The starting design is a 126-residue nanobody modelled against ferrous iron transport protein A from Williamsia.

Target sequence: MSITTDRLRSRAVADHEVTIGEVAVSDLPLGTSAVVSRLCADADPSAARRFFDLGFAPGAEVVAVRRAPMRGPVVVRVAGYEIALRRRQADCIKVIAAA

Starting binder sequence: QVQLVESGGGLVQAGDSLRLSCAASGRISPIAMMGWFRQALGKEREFVAVIFWRVSIAYYTDSVKGRFTISRDNAKNTVYLQMNSLKPEDTAVYYCARIEFQGYLKVTRSDDYAYWGQGTQVTVSS

Co-folded model of the target and the binder:
């Protein structure tokens, strides 16, 4: 089942409603602001704690700044600084974003 | 336990400005959104604007873009709606509302909002 695809299809339809969904920060379009909703702690609680301490707390603003070529790391701005995230790390930071 | 109290409504002339306030009691989740709906006589309640509680990311219905600005003051637990260039069609009861993010939602749907104020009347004469 593809809940994420359904959200994206709603956003892409000629629909005047504003749809909000949770996506991984790795999928956030460049230049877009979003709000951290949660971190994936179940696979690696220590990594989740480290990112929480770096500023990825629920409610924090995150901006996707740039992406390295060839689908490389994603650079984001959070808590007043920029940090490069490998895709695996970025996949575990969930953010709330809209069309 | 959550209470929302609107204020700032009134009777104004077309072209005037008004600022609505919505004071919230209690703690507000970092991922909550607060916003405004309005209901004109004989019409269904319609979305006006919504803002995230912790960040200045906001959404507006098309008919108010460029004229209305939503903002918040976290220290006062208050959300504002600055309404400029008011038109007679903006006449309505304005309701403050709050929603907690739940993974996927359409912020324009009133049915998804759990907390509502009592409303404040805005009347714009021609």
């Amino acid at each position: 089942m593809s809940i994420t695809t359904d959200r994206l299809r709603s956003r892409a339809v000629a629909d005047h409603e504003v749809t909000i969904g949770e996506v991984a920060v790795s999928d956030l379009p460049l230049g877009t602001s979003a709000v951290v909703s949660r971190l994936c702690a179940d696979a690696d609680p220590s990594a989740a704690r480290r990112f929480f301490d770096l500023g990825f707390a629920p409610g924090a603003e995150v901006v996707a700044v740039r992406r390295a070529p060839m689908r490389g790391p994603v650079v984001v701005r959070v808590a007043g600084y920029e940090i490069a995230l490998r895709r695996r790390q970025a996949d575990c930071i969930k953010v709330i974003a809209a069309a | 336990q959550v209470q929302l109290v609107e204020s700032g409504g009134g009777l104004v002339q077309a072209g005037d400005s008004l600022r609505l306030s919505c004071a919230a009691s209690g703690r507000i989740s970092p991922i909550a959104m607060m916003g405004w709906f309005r209901q004109a006589l004989g019409k269904e309640r319609e979305f006006v604007a919504v803002i995230f509680w912790r960040v200045s990311i906001a959404y507006y219905t098309d008919s108010v873009k460029g004229r209305f600005t939503i903002s918040r003051d976290n220290a006062k637990n208050t959300v504002y709606l600055q309404m400029n260039s008011l038109k007679p069609e903006d006449t309505a009861v304005y309701y403050c509302a709050r929603i907690e993010f739940q993974g996927y939602l359409k912020v324009t749907r009133s049915d998804d909002y759990a907390y509502w104020g009592q409303g404040t009347q805005v009347t714009v004469s021609s």

The binder's CDR3 runs along a target strand, where G103, L105 and V107 form backbone hydrogen bonds with target E22, I20 and V18, respectively. Binder K106 makes a salt bridge with target E17. Binder I31, F52, Y59 and F101 cover a largely nonpolar surface that includes target I20, V35 and I96. Numbering is sequential along each chain and follows no antibody scheme.

All structures and binding outcomes here are computed, not measured. Each candidate is built from the current lead, the best design so far, and its changes carry forward only if it takes the lead.

## Candidate 1

Problem: What happens when I31T in CDR1 is combined with I57F in CDR2?

Solution: The pair is predicted to impair binding severely. Binder I31 rests against target P58 and I96, and binder I57 against target S33 and A34. The candidate cannot be placed reliably, so neither change can be singled out.

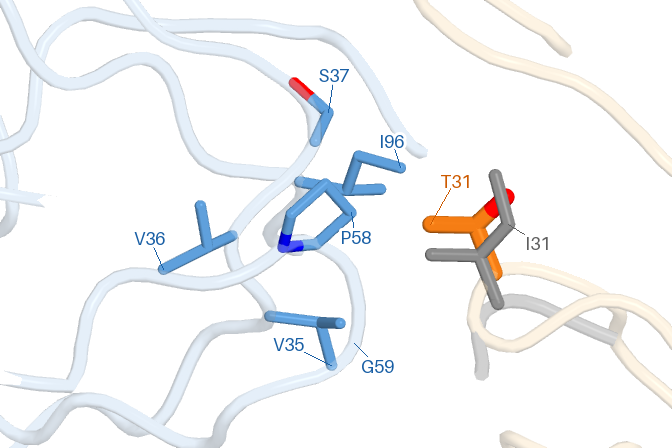
I31T near target P58 and I96, with the old side chain gray, the new one orange and target residues blue. These views use one predicted model apiece and draw its polar contacts as dashes; only those that persist from model to model count as bonds in the text.

## Candidate 2

Problem: How do G103F and L105K in CDR3 affect binding?

Solution: They are predicted to diminish it greatly, leaving no dependable pose. Both original residues hydrogen-bond to the target backbone, and binder L105 also lies against target I20. Replacing a flexible glycine or putting charge beside I20 could disturb this pairing.

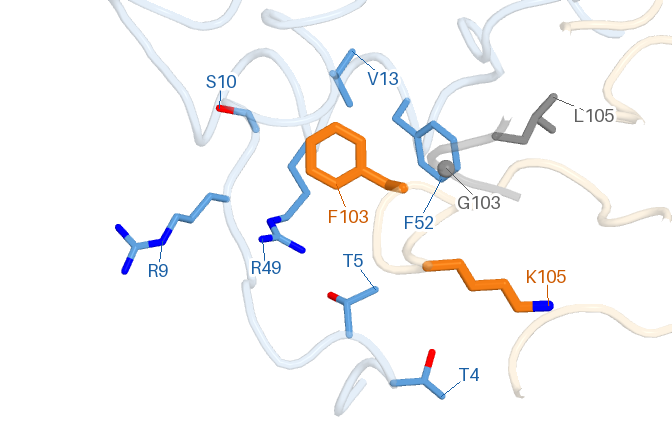
G103F and L105K, with target residues including R9, S10 and V13.

## Candidate 3

Problem: What does P30E in CDR1 do?

Solution: It is predicted to impair binding. Binder P30 only grazes target P58 and G59, yet with glutamate the placement becomes uncertain. Such light contact explains little; proline's rigidity may help shape the loop.

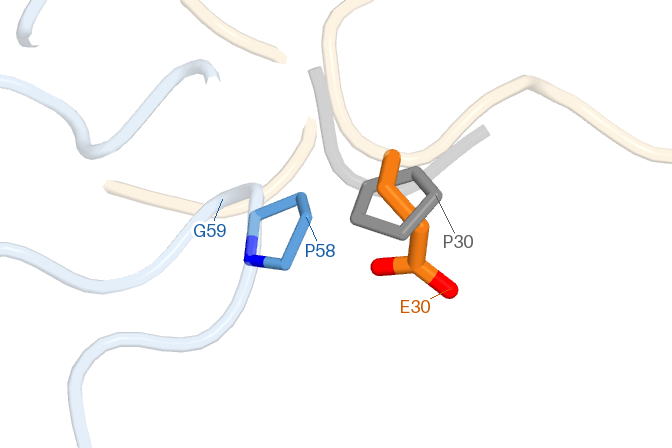
P30E beside target P58 and G59.

## Candidate 4

Problem: How does Y59D in CDR2 fare?

Solution: This change is predicted to diminish binding sharply. The tyrosine covers target V18, I20 and A98, whereas the aspartate version finds no convincing pose. A short, charged side chain probably substitutes poorly for a broad ring on this nonpolar patch.

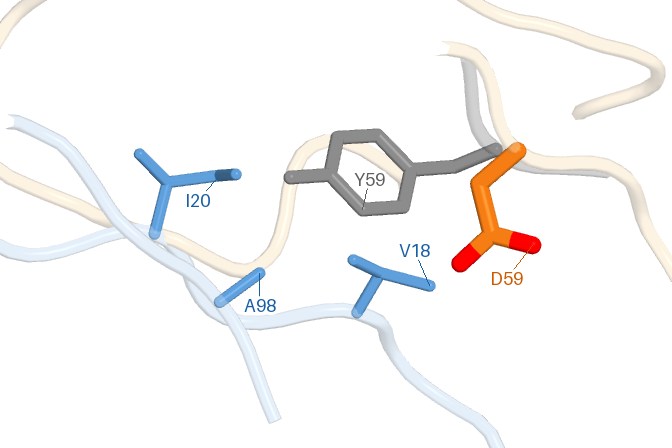
Y59D overlaid on the earlier pose, with target V18, I20 and A98.

## Candidate 5

Problem: What follows from F101V in CDR3?

Solution: Predicted binding is about the same, so F101 stays. Valine keeps the contacts with target I20 and I96 but gives up G21 and E22. Binder Y104 now reaches target G21 and binder P30 settles on target P58, which may compensate.

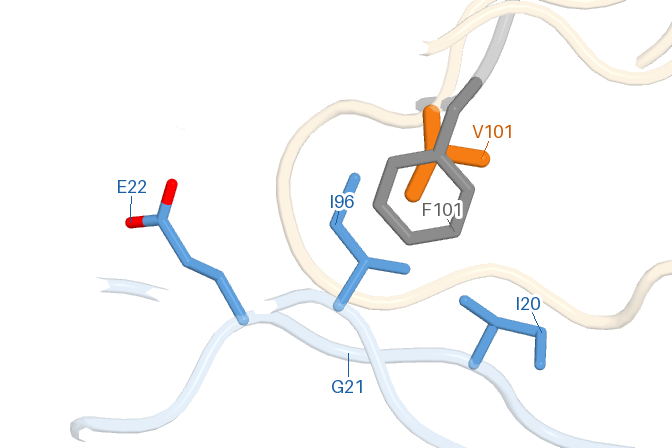
F101V among target I20, G21, E22 and I96.

## Candidate 6

Problem: What is the effect of R109L in CDR3?

Solution: It is predicted to leave binding essentially unchanged and is not kept. Arginine merely brushes target E17, and leucine has no lasting target contact, suggesting a peripheral position.

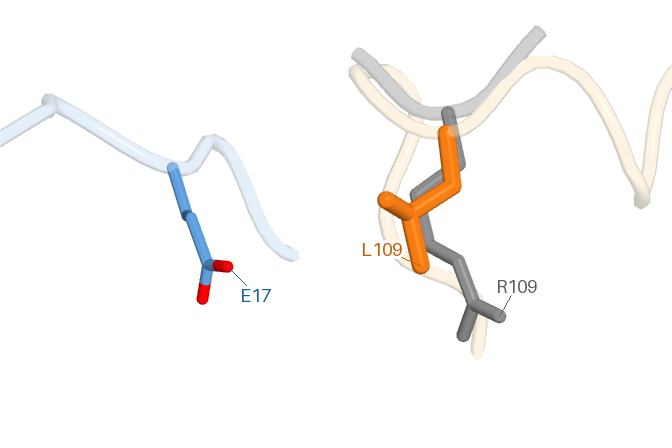
R109L with target E17.

## Candidate 7

Problem: What do Y104K and L105M in CDR3 do together?

Solution: They are predicted to improve binding, and this candidate becomes the current lead. Binder residue 104 still touches target T19, while 105 retains its packing and backbone hydrogen bond with target I20. Flexible, nonpolar methionine may fit well there, but the unchanged contacts neither explain the gain nor show which change supplies it.

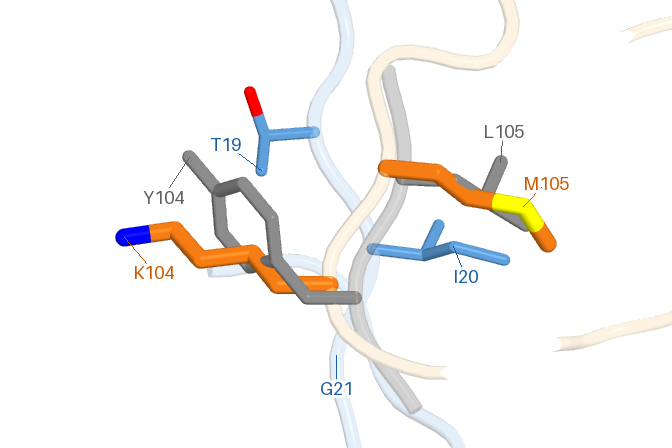
Y104K and L105M near target T19, I20 and G21, with the old binder overlaid on the new pose.

## Candidate 8

Problem: How does binding respond to V55L in CDR2?

Solution: Leucine is predicted to impair binding severely. In the current lead, V55 sits against target V35 and E61; the candidate has no reliable placement. The site may need a compact side chain that branches close to the backbone.

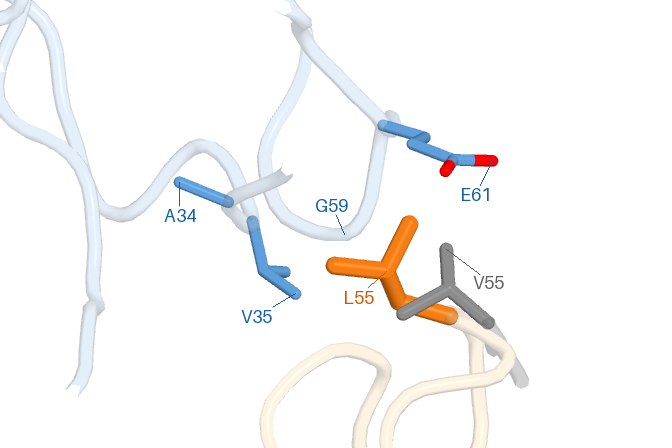
V55L overlaid on the earlier pose, near target V35 and E61.

## Candidate 9

Problem: What does I31T in CDR1 do alone?

Solution: It is predicted to diminish binding. Threonine holds target P58 but loses I96, plausibly because it offers less nonpolar surface. Other contacts rearrange too: binder R54 leaves target G59, and binder Y59 trades packing against target A98 for a hydrogen bond to the A97 backbone.

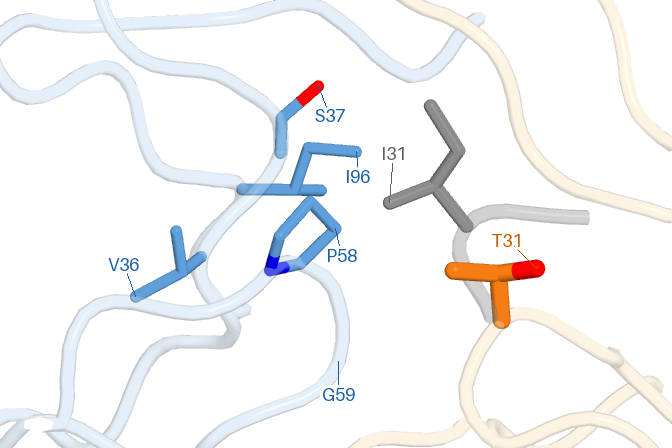
I31T with target S37, P58 and I96.

## Candidate 10

Problem: K104E reverses a charge in CDR3. What results?

Solution: Predicted binding holds steady, and K104 remains. Both side chains lean on target T19, so the sign of the charge appears to matter little here.

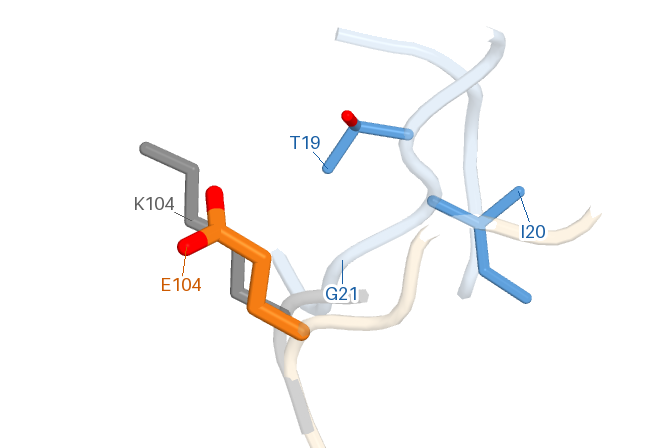
K104E beside target T19, I20 and G21.

## Candidate 11

Problem: How do V55E in CDR2 and K106D in CDR3 fare?

Solution: Together they are predicted to impair binding greatly, and no trustworthy pose emerges. Binder V55 touches target V35 and E61, and binder K106 pairs with target E17. Each change would put an acid beside an acid, so repulsion at either site is plausible.

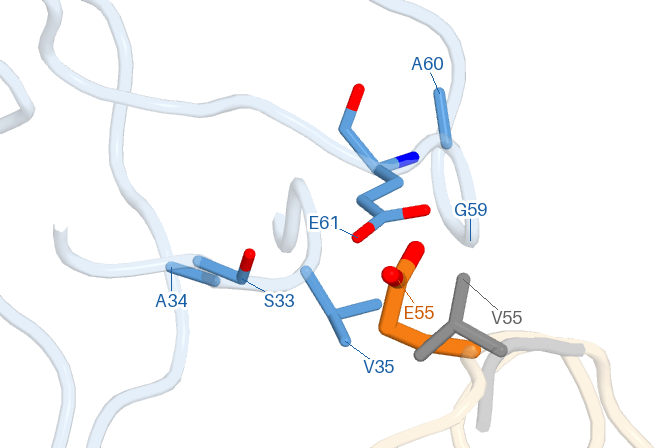
V55E overlaid on the earlier pose, near target V35 and E61.

## Candidate 12

Problem: What comes of I31V in CDR1 with V107A in CDR3?

Solution: The combination is predicted to diminish binding. Binder V31 keeps target I96 but loses P58. Binder A107 preserves the backbone hydrogen bond to target V18 and still touches V18 and I20. The contacts point toward position 31, although both changes remove nonpolar surface.

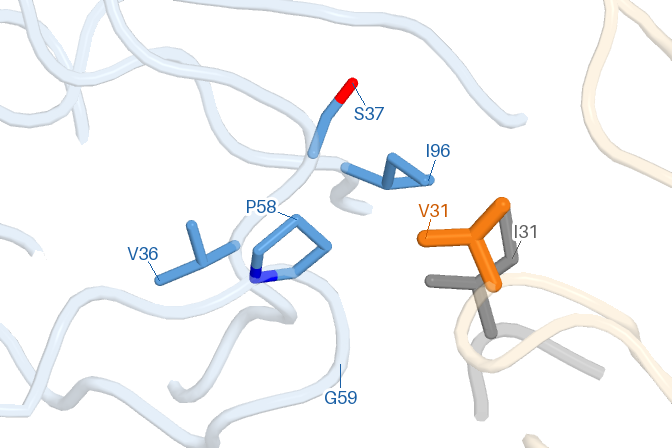
I31V near target P58 and I96.

## Candidate 13

Problem: What happens with Y59L in CDR2?

Solution: It is predicted to impair binding severely. Tyrosine's contacts with target V18, I20 and A98 give way to an uncertain pose. Since leucine and aspartate both fare badly, nonpolar character alone seems insufficient; the ring's shape or the hydroxyl may matter.

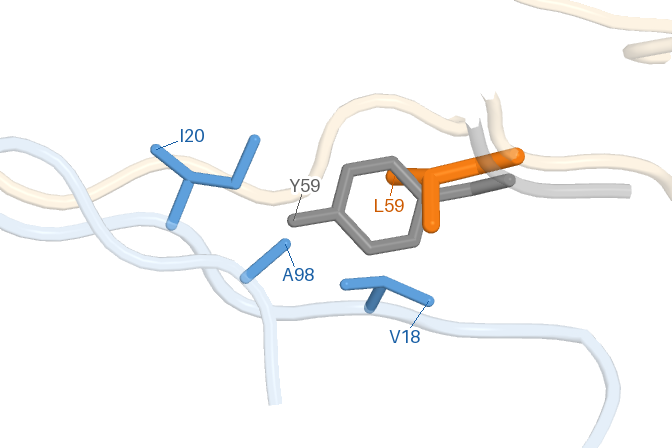
Y59L with target V18, I20 and A98.

## Candidate 14

Problem: How does I31V in CDR1 behave by itself?

Solution: This single change is predicted to diminish binding. The binder shifts, and valine now keeps target P58 while losing I96, with surrounding contacts rearranging as they do for I31T. In both candidates that carry it, valine seems too short to span isoleucine's two partners.

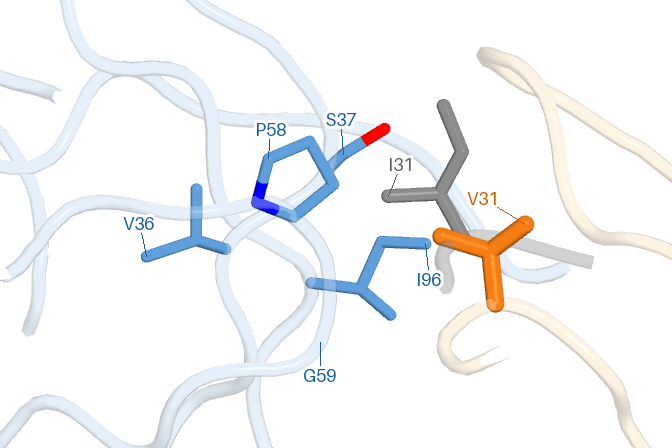
I31V with target S37, P58 and I96.

## Candidate 15

Problem: What is the effect of A114D in CDR3?

Solution: Aspartate is predicted to improve binding, so D114 joins the current lead. Neither residue makes a persistent target contact, and the interface does not explain the gain. An indirect effect on the loop is possible.

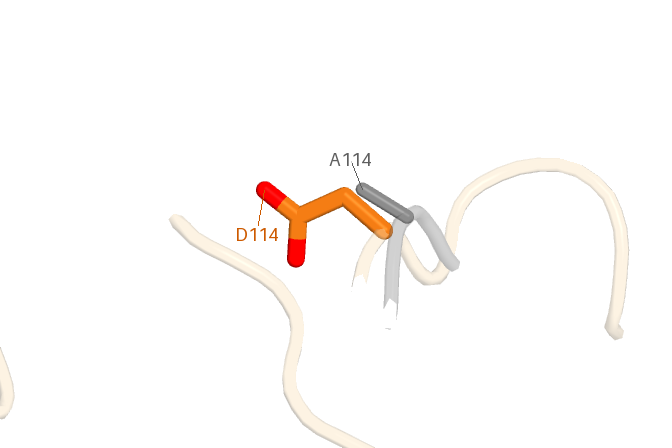
A114D, with no target residue close enough to draw.

## Candidate 16

Problem: What does M33L in CDR1 do?

Solution: It is predicted to boost binding and is carried forward. Methionine only skims target I20, whereas leucine nestles against it. Binder Y59 also gains contact with I20 while releasing target A98. The branched side chain may tighten the nonpolar cluster around I20.

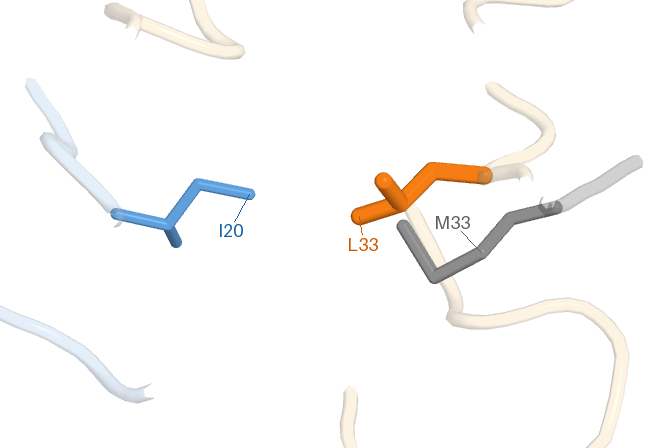
M33L beside target I20.

## Candidate 17

Problem: How do I31L in CDR1 and R54S in CDR2 affect binding?

Solution: They are predicted to impair it. Binder L31 keeps target P58 but exchanges I96 for S37, and binder P30 loses P58. Serine retains arginine's contact with target G59 and adds a hydrogen bond to its backbone. Losing I96 may be the cost, though the changes are not separated.

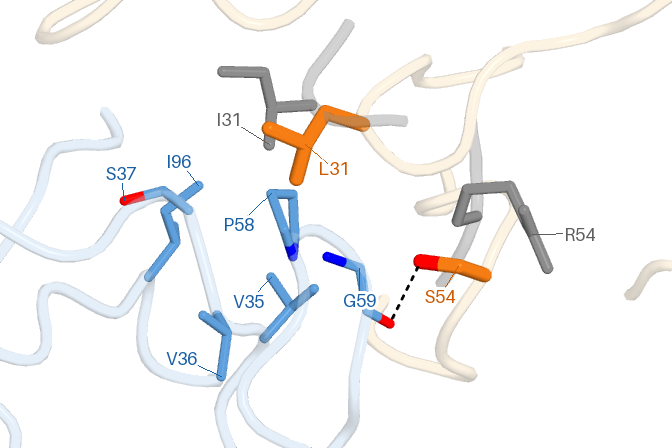
I31L and R54S near target S37, P58, G59 and I96.

## Candidate 18

Problem: What follows from G103R and T108L in CDR3?

Solution: The pair is predicted to diminish binding sharply. In the current lead, G103 lightly touches target I20; arginine reaches target E22 but comes near the similarly charged R38. Leucine at 108 keeps target V18, yet loses threonine's hydrogen bond to that backbone and its contacts with target H16 and E17. Either change could be responsible.

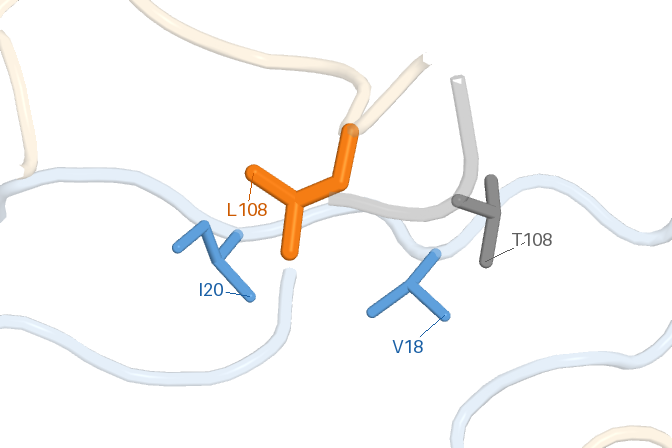
T108L near target V18 and I20, with the old binder overlaid on the new pose.

## Candidate 19

Problem: What happens with V55T in CDR2 and K104R in CDR3?

Solution: Binding is predicted to stay much the same, and neither change is kept. Threonine, shaped like valine, maintains contact with target V35 and E61, while arginine replaces lysine against target T19. Binder I57 and Y59 pick up target E61 and A98, respectively, without evident benefit.

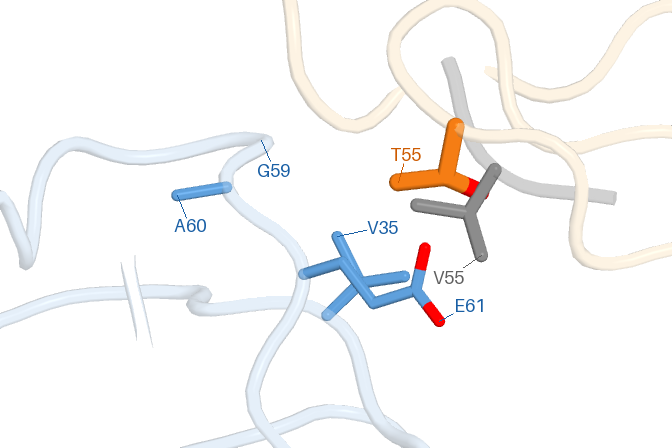
V55T beside target V35, G59, A60 and E61.

## The final design

The best design is candidate 16, carrying M33L, Y104K, L105M and A114D. Together these are predicted to improve binding greatly over the start, although the modelled interface is only moderately certain.

Final binder sequence: QVQLVESGGGLVQAGDSLRLSCAASGRISPIALMGWFRQALGKEREFVAVIFWRVSIAYYTDSVKGRFTISRDNAKNTVYLQMNSLKPEDTAVYYCARIEFQGKMKVTRSDDYDYWGQGTQVTVSS

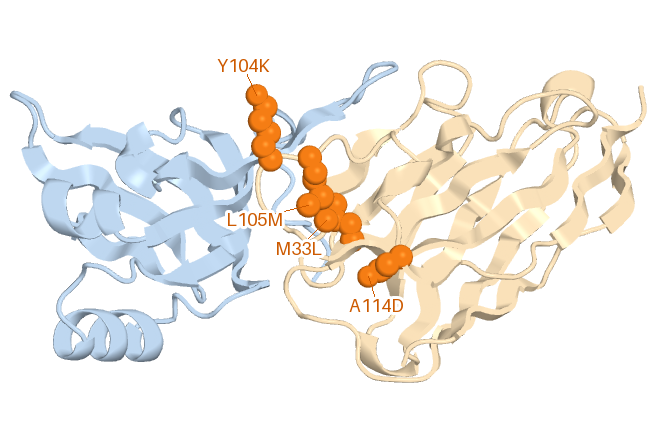
The whole final complex, with the target pale blue, the binder pale orange and side chains that differ from the start as orange spheres.

## What this target wants

The predictions favor a binder that pairs its CDR3 backbone with target V18 and I20 through positions 105 and 107, and surrounds I20 with the nonpolar surfaces of L33, Y59, F101, M105 and V107. They prefer isoleucine at binder position 31 to span target P58 and I96, tyrosine at 59, and a compact, branched residue such as valine or threonine at 55. Binder K106 offers a positive charge to target E17, and binder T108 a hydrogen bond to target V18, though neither is tested alone. Binder D114 is favored for unclear reasons, while positions 101, 104 and 109 tolerate some variation.

The predictions argue against shrinking binder I31, putting leucine at 55, or replacing Y59 or P30 with the residues tried. On the weaker evidence of paired changes, they also discourage bulky residues at binder position 103, lysine at 105, and acidic side chains facing target E17 or E61.